Interviewer: What is the starting design, and how does it sit?

Designer: It is a nanobody set against a helical surface of a DUF6262 family protein from Lachnospiraceae. All structures and binding effects here are computed, not measured.

Interviewer: Here are the sequences, each numbered consecutively rather than by an antibody scheme.

Target: MMSKNISGLIKRNADLSAEKELNVKKALEKLKKSKKAFSVSEVCREAGVSRQYLHKHPDLLELVYKVSNTSSRSGKRNKDSMETHISILKATIREKDREIERLKRQHESNESYKEKYELAQAKIKELEMQLEEAYSLNLPTSL

Starting nanobody: QVQLQESGGGLVQPGGSLRLSCAASGTIIEIYNFGWYRQAPGKERELVASIRSNGKIVYAESVEGRFTISRDNVKNTLYLQMNSLKPEDTAMYYCRDNERNSWGQGTQVTVSS

Predicted starting complex, target first:
Amino acid sequence: MMSKNISGLIKRNADLSAEKELNVKKALEKLKKSKKAFSVSEVCREAGVSRQYLHKHPDLLELVYKVSNTSSRSGKRNKDSMETHISILKATIREKDREIERLKRQHESNESYKEKYELAQAKIKELEMQLEEAYSLNLPTSL
Amino acid sequence: QVQLQESGGGLVQPGGSLRLSCAASGTIIEIYNFGWYRQAPGKERELVASIRSNGKIVYAESVEGRFTISRDNVKNTLYLQMNSLKPEDTAMYYCRDNERNSWGQGTQVTVSS
């Protein structure tokens, strides 16, 4: 019963989110076809969504800026939109750079553990050979 | 109204290549999610490849590594490059606007010796 209710709520929320995304895309298409410069605020009004909704969906916000930038001929509006797009891209680059550095550290740590494992295995094999040799030398004298 | 027109199908020998095109009008392929589907005689229509507006691509396992979906936003055209074709790839191929459920009329691909 509980899992059914949660599953149904999750599906309905996914449908509502998909509907909002589609409404943004329809608004974006309509505004682009008008060949007039438009802003993120105009897209939000046309689509019936909040700016907060777009900020929670960065891929969609990126699409809005990309399409808006290619449609605008106004120097001030086009410049402001491009500056905002550049700022978002710079933040994304910084985040990706931090993730790359984290993965590099993890890779180096894994290689260090791999080396330690190989050295330990080699030592175990050496000790096993020494033990077999000791038994072999003692077997003829003390069975 | 979204109108999708596929082209580039034909008869090809096994191991050959074809490039399908989907010319779109009444839509903007940069904004929406699109896909290629196929239907062999007597079988259900199945996804072959999809491309989202953000550039994310998905392939069916049976075609991964052999087929490449792409788009040209200037020409407003979706493509499917099909390499190393097999008889099992014989089907009618359809372009679809996945978000508005609009389909083209299809182009026939036949792989036979």
């Amino acid at each position: 019963m509980m899992s059914k209710n949660i599953s149904g709520l999750i599906k309905r929320n996914a449908d509502l989110s998909a509907e909002k995304e589609l409404n943004v895309k329809k608004a974006l298409e309509k505004l682009k076809k008008s060949k007039k410069a438009f802003s993120v605020s105009e897209v939000c009004r046309e689509a019936g969504v909040s700016r907060q909704y777009l900020h929670k969906h960065p891929d969609l916000l990126e699409l809005v800026y990309k399409v808006s930038n290619t449609s605008s001929r106004s120097g001030k509006r086009n410049k402001d939109s491009m500056e905002t797009h550049i700022s978002i891209l710079k933040a994304t680059i910084r985040e990706k750079d931090r993730e790359i550095e984290r993965l590099k550290r993890q890779h180096e740590s894994n290689e260090s553990y791999k080396e330690k494992y190989e050295l330990a295995q080699a030592k175990i094999k050496e000790l096993e050979m020494q033990l077999e040799e000791a038994y072999s030398l003692n077997l003829p004298t003390s069975l | 109204q979204v109108q999708l027109q596929e082209s580039g199908g034909g008869l090809v020998q096994p191991g050959g290549s074809l490039r399908l095109s989907c010319a779109a009008s009444g839509t903007i392929i940069e904004i929406y999610n699109f896909g290629w589907y196929r239907q062999a005689p007597g079988k259900e229509r199945e996804l072959v490849a999809s491309i989202r507006s953000n550039g994310k691509i998905v392939y069916a396992e049976s075609v991964e590594g052999r087929f490449t979906i792409s788009r040209d936003n200037v020409k407003n055209t979706l493509y499917l490059q099909m390499n190393s074709l097999k008889p099992e790839d014989t089907a009618m191929y359809y372009c679809r606007d996945n978000e508005r459920n609009s389909w083209g009329q299809g182009t026939q691909v036949t792989v036979s010796s």

Which parts meet?

Designer: The binder's CDR1 lies across the target's Lys25, Leu28 and Glu29. CDR2 reaches the target's Glu21, Asp59 and Leu63, while CDR3 forms salt bridges with Lys25 and Glu29.

Interviewer: What does Asn33Ser/Asn54Asp do to the binder?

Designer: Asn33 in CDR1 hydrogen-bonds to the target's Lys25, and Asn54 in CDR2 to its Asp59. The design ranks lower, with no reliable placement on the target. Serine may fall short of Lys25, or aspartate may repel Asp59.

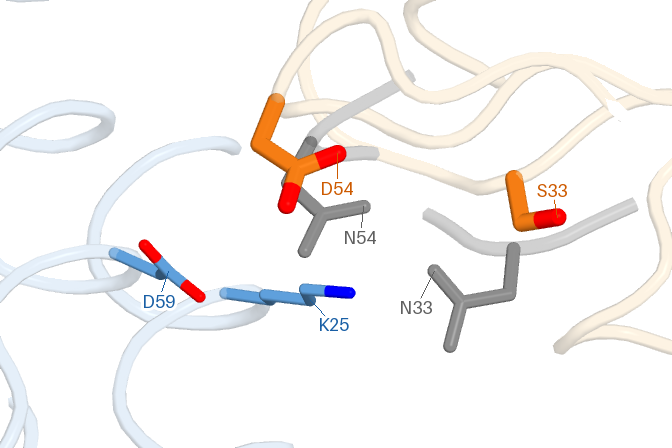
Asn33Ser/Asn54Asp near the target's Lys25 and Asp59, with old side chains gray, new ones orange and target residues blue. Each close-up shows one of several predicted models, with close polar atoms joined by dashes; the description keeps to bonds found in a majority of the models.

Interviewer: And Tyr32His/Asn33Tyr?

Designer: Tyr32 in CDR1 touches the target's Leu22 and hydrogen-bonds to Glu29 and the Lys25 backbone, beside Asn33's bond to Lys25. This is a far poorer predicted binder. Its position is uncertain, and either substitution could be responsible.

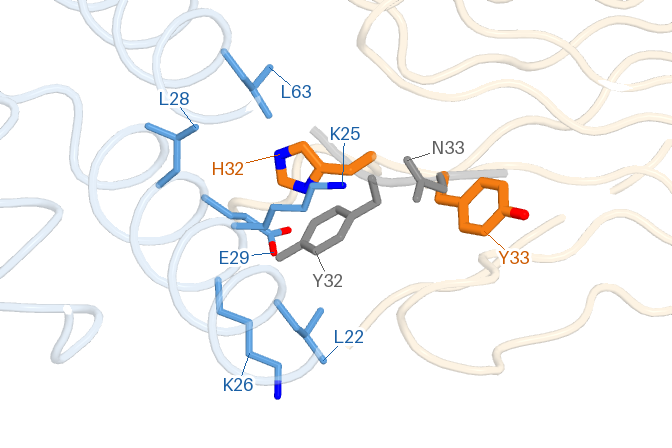
Tyr32His/Asn33Tyr overlaid on the earlier pose, with target residues including Leu22, Lys25 and Glu29.

Interviewer: How about Gly26Tyr/Asn33Phe?

Designer: Gly26 in CDR1 only grazes the target's Glu29, while Asn33 holds Lys25. The pair ranks far lower and finds no convincing pose. Phenylalanine cannot supply asparagine's hydrogen bond, though replacing a flexible glycine might also disturb the loop.

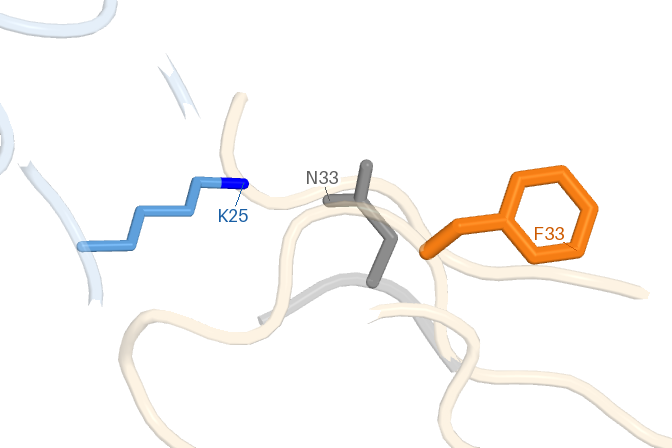
Asn33Phe overlaid on the earlier pose, beside the target's Lys25.

Interviewer: What about Asn33Ile alone?

Designer: Only the amide bonded to the target's Lys25 is replaced. The design ranks lower than the start, again without a dependable pose. That isolates position 33 and suggests its hydrogen bond matters.

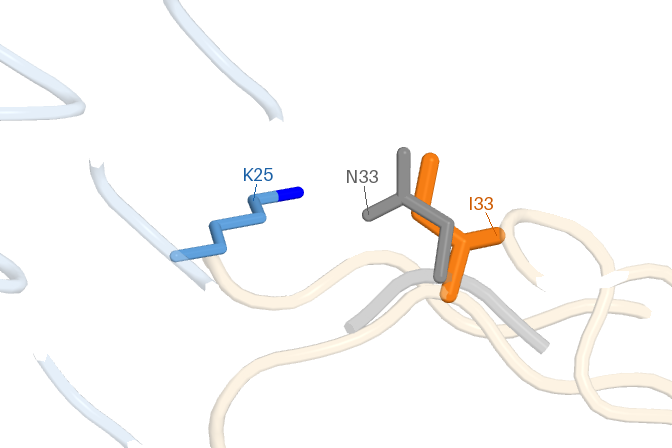
Asn33Ile beside the target's Lys25.

Interviewer: And Asn54Tyr alone?

Designer: Asn54 rests against the target's Asp59 and hydrogen-bonds to it. With tyrosine, the design ranks higher and becomes the running best. The pose shifts, and Tyr54 contacts Asp59, Leu60, Leu63 and Glu21, hydrogen-bonding to Glu21. A large ring with a polar tip probably suits this patch of leucines and acids.

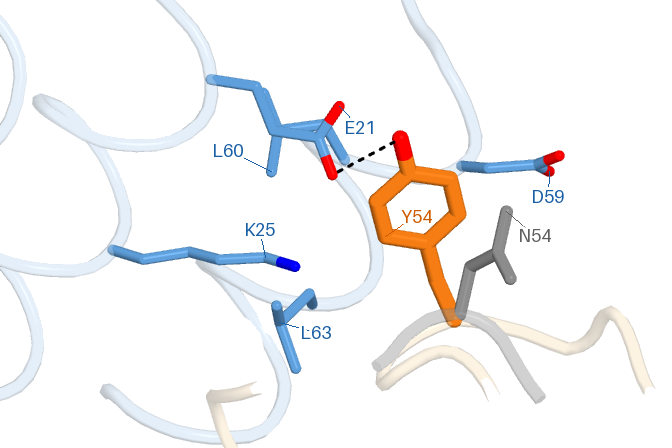
Asn54Tyr, with the old binder overlaid on the new pose, among the target's Glu21, Asp59, Leu60 and Leu63.

Interviewer: What happens with Arg100Lys?

Designer: Arg100 in CDR3 forms a salt bridge with the target's Glu29. Lysine gives a better predicted binder and is carried forward. It makes the same bridge, so the contacts leave the gain unexplained.

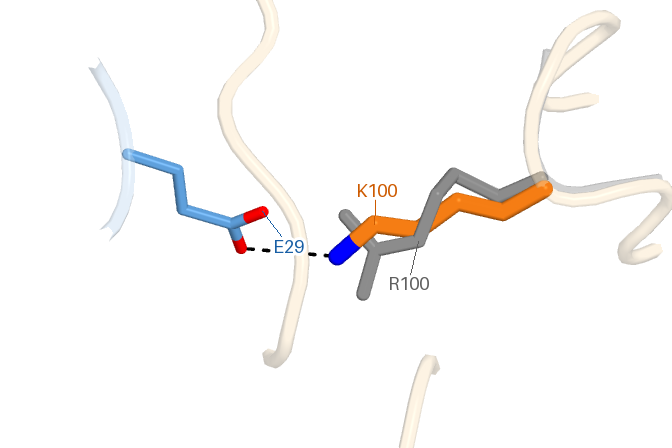
Arg100Lys beside the target's Glu29.

Interviewer: How does Asn33His/Ser50Pro fare?

Designer: Asn33 still bonds to the target's Lys25, while Ser50 in CDR2 has no lasting target contact. The design ranks far below the running best and has no trustworthy placement. Histidine may miss the bond, or proline may distort the binder's strand.

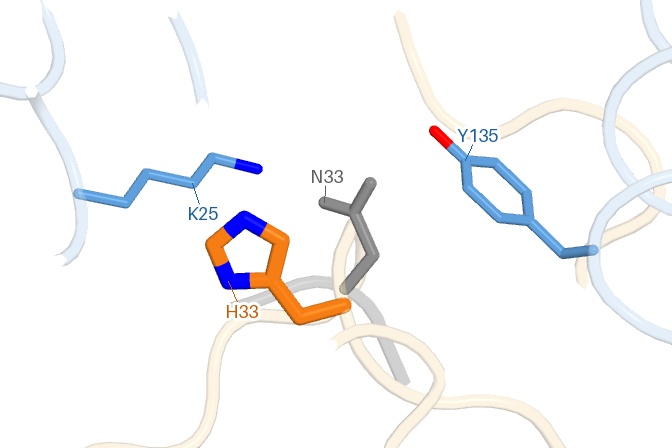
Asn33His overlaid on the earlier pose, with the target's Lys25 and Tyr135.

Interviewer: And Ile31Val/Asn33Asp?

Designer: Ile31 in CDR1 nestles among the target's Lys25, Leu28, Glu29 and Val67, and Asn33 bonds to Lys25. The result is a much poorer predicted binder, with its pose unresolved. Aspartate could in principle pair with lysine, but it changes the local charge, and valine fills less space. Their effects cannot be separated.

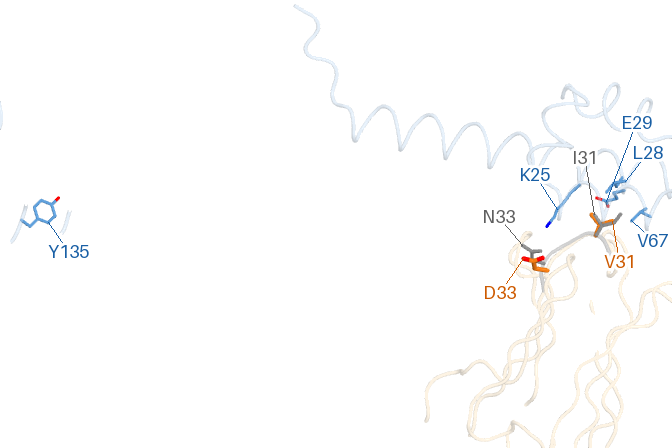
Ile31Val/Asn33Asp with target residues including Lys25, Leu28, Glu29 and Val67.

Interviewer: What does Tyr32Arg do?

Designer: Tyr32 now lies against the target's Lys25 and Glu29, hydrogen-bonding to the latter. Arginine ranks far lower, and no clear pose emerges. Although Glu29 offers an opposite charge, losing the ring and placing a cation near Lys25 may cost more.

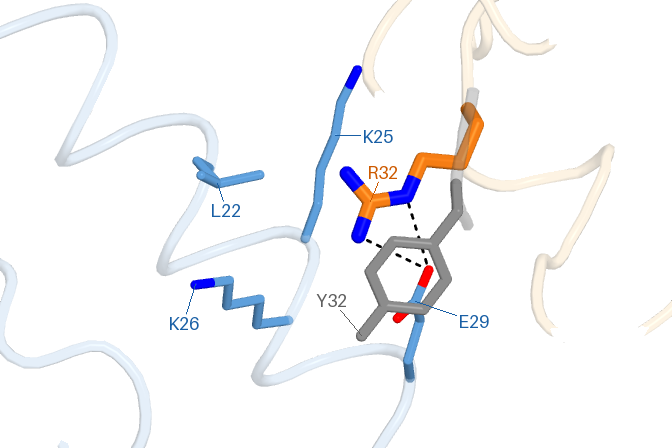
Tyr32Arg among the target's Leu22, Lys25, Lys26 and Glu29.

Interviewer: And Tyr32Phe/Val58Asn?

Designer: Tyr32 has those same contacts, and Val58 in CDR2 has no regular target partner. This design ranks higher, so both substitutions join the running best. Phe32 touches the target's Leu22, Lys25 and Glu29, while Asn58 stays clear. The hydroxyl's bond seems dispensable, though neither substitution can claim the gain alone.

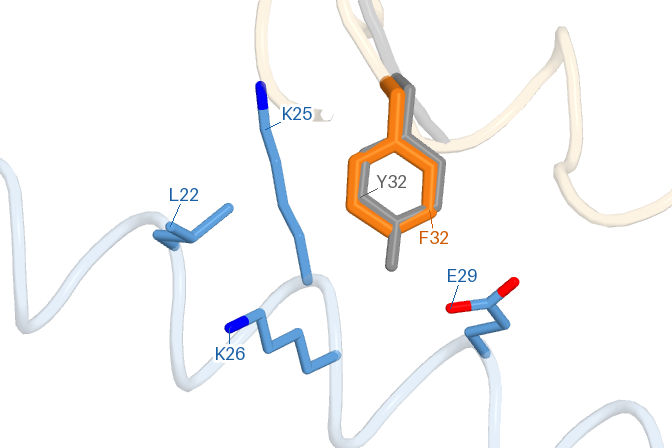
Tyr32Phe among the target's Leu22, Lys25, Lys26 and Glu29.

Interviewer: What comes of Ile31Leu/Lys100Arg?

Designer: Ile31 touches the target's Lys25, Leu28, Glu29 and Val67, and Lys100 pairs with Glu29. The design ranks much lower. Arg100 keeps the bridge, but Leu31 loses Lys25, and the binder's Glu30 leaves Val67. New hydrogen bonds to Glu29 from the binder's Thr27 and Ile28 backbone apparently do not compensate.

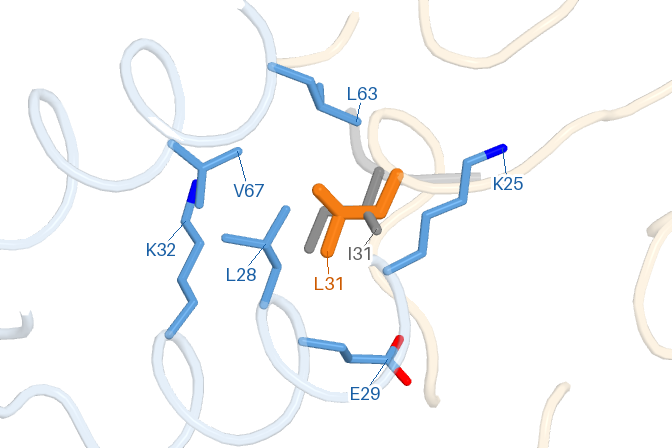
Ile31Leu with target residues including Lys25, Leu28, Glu29 and Val67.

Interviewer: And Ile31Leu by itself?

Designer: Ile31 starts from the same contacts, and leucine alone makes a far poorer predicted binder. It keeps the target's Leu28 and Glu29 but trades Lys25 and Val67 for Leu63. The binder's Glu30 swaps Val67 for a bridge to Lys66, its Ser53 loses Leu63, and its Phe32 gains Lys26. The two isomers are equally hydrophobic in broad terms, so the site probably reads isoleucine's shape.

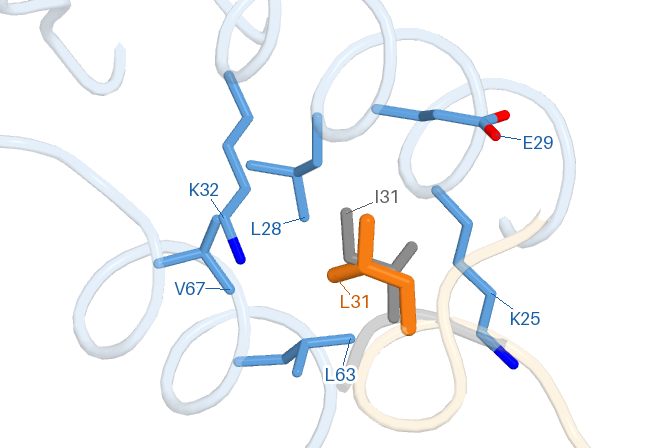
Ile31Leu with target residues including Lys25, Leu28, Leu63 and Val67.

Interviewer: How about Glu30Tyr/Phe32Glu?

Designer: Glu30 in CDR1 bridges to the target's Lys32 and touches Val67, while Phe32 covers Leu22, Lys25 and Glu29. The pair ranks far lower, leaving the placement in doubt. Losing the bridge could hurt, as could replacing a ring with an acid beside Glu29.

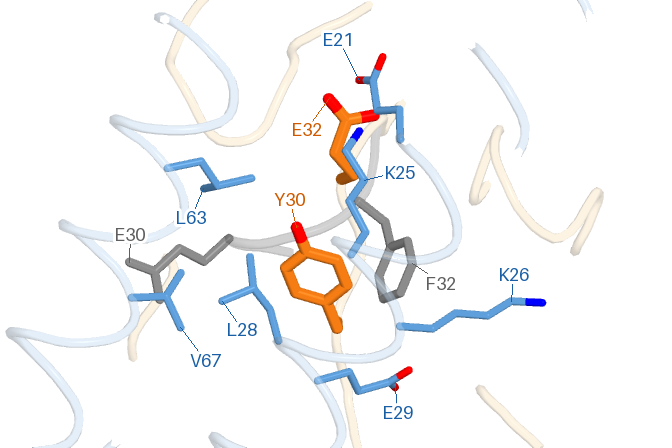
Glu30Tyr/Phe32Glu overlaid on the earlier pose, with target residues including Lys25, Glu29 and Val67.

Interviewer: What about Arg52Ser?

Designer: Arg52 in CDR2 forms a salt bridge with the target's Glu21. The design ranks about level, so the running best stands. Ser52 makes no consistent contact, and the binder's Phe32 picks up Lys26. The bridge seems to contribute little.

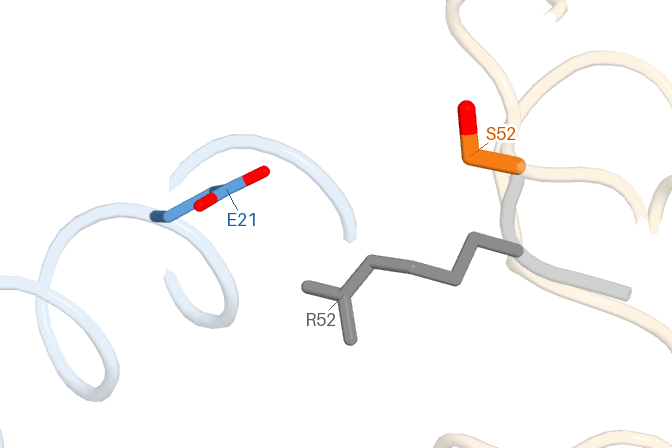
Arg52Ser near the target's Glu21.

Interviewer: And Ile28Asp/Arg52Pro?

Designer: Ile28 in CDR1 leans on the target's Glu29 and Lys32, and Arg52 pairs with Glu21. This is a better predicted binder, and both substitutions are kept. Asp28 forms a salt bridge with Lys32, while Pro52 sits off the target. The new bridge is a plausible cause, but proline could also help by stiffening its loop.

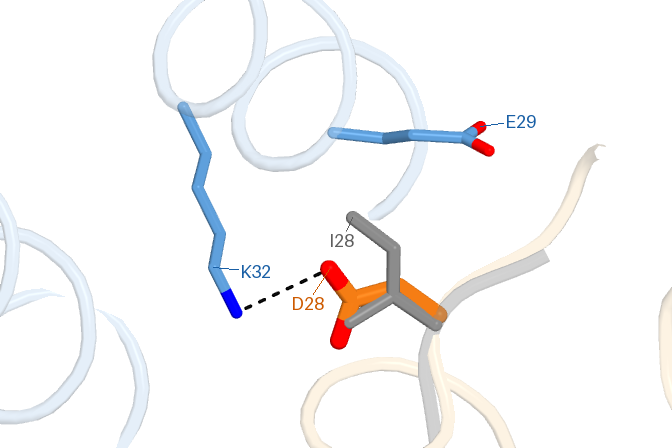
Ile28Asp beside the target's Glu29 and Lys32.

Interviewer: Which design is best overall?

Designer: That one, carrying Ile28Asp/Tyr32Phe/Arg52Pro/Asn54Tyr/Val58Asn/Arg100Lys. It ranks far higher than the start, and its interface is predicted with confidence.

Final nanobody: QVQLQESGGGLVQPGGSLRLSCAASGTDIEIFNFGWYRQAPGKERELVASIPSYGKINYAESVEGRFTISRDNVKNTLYLQMNSLKPEDTAMYYCRDNEKNSWGQGTQVTVSS

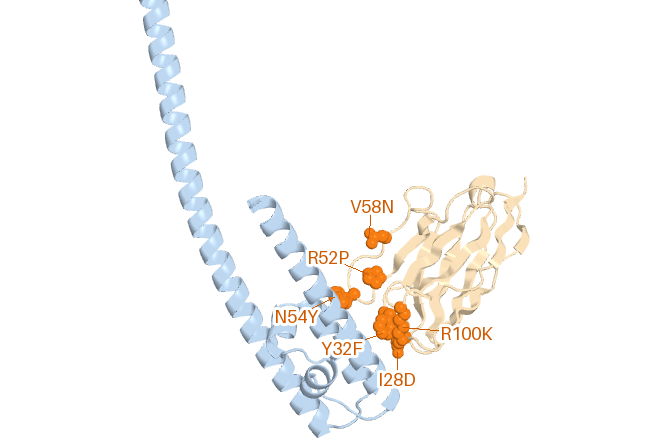
The final complex, with the target pale blue, the binder pale orange and side chains that differ from the start as orange spheres.

Interviewer: What does this target want from a binder?

Designer: The predictions favor isoleucine at binder position 31, against the target's Leu28 and Val67, with phenylalanine or tyrosine at 32 lying over Lys25 and Glu29. The target's Lys25 takes polar bonds from the binder's Asn33, Ser53 and Glu99. Tyrosine at 54 spans the target's Leu60 and Leu63 and bonds to Glu21. Around this core, the favored design sets acids at 28 and 30 against the target's Lys32, and lysine at 100 against its Glu29. Position 52 can do without its salt bridge.

The predictions argue against leucine at 31, a charged side chain at 32 and replacing Asn33. Every design without that asparagine ranks lower, although only isoleucine is tested there alone.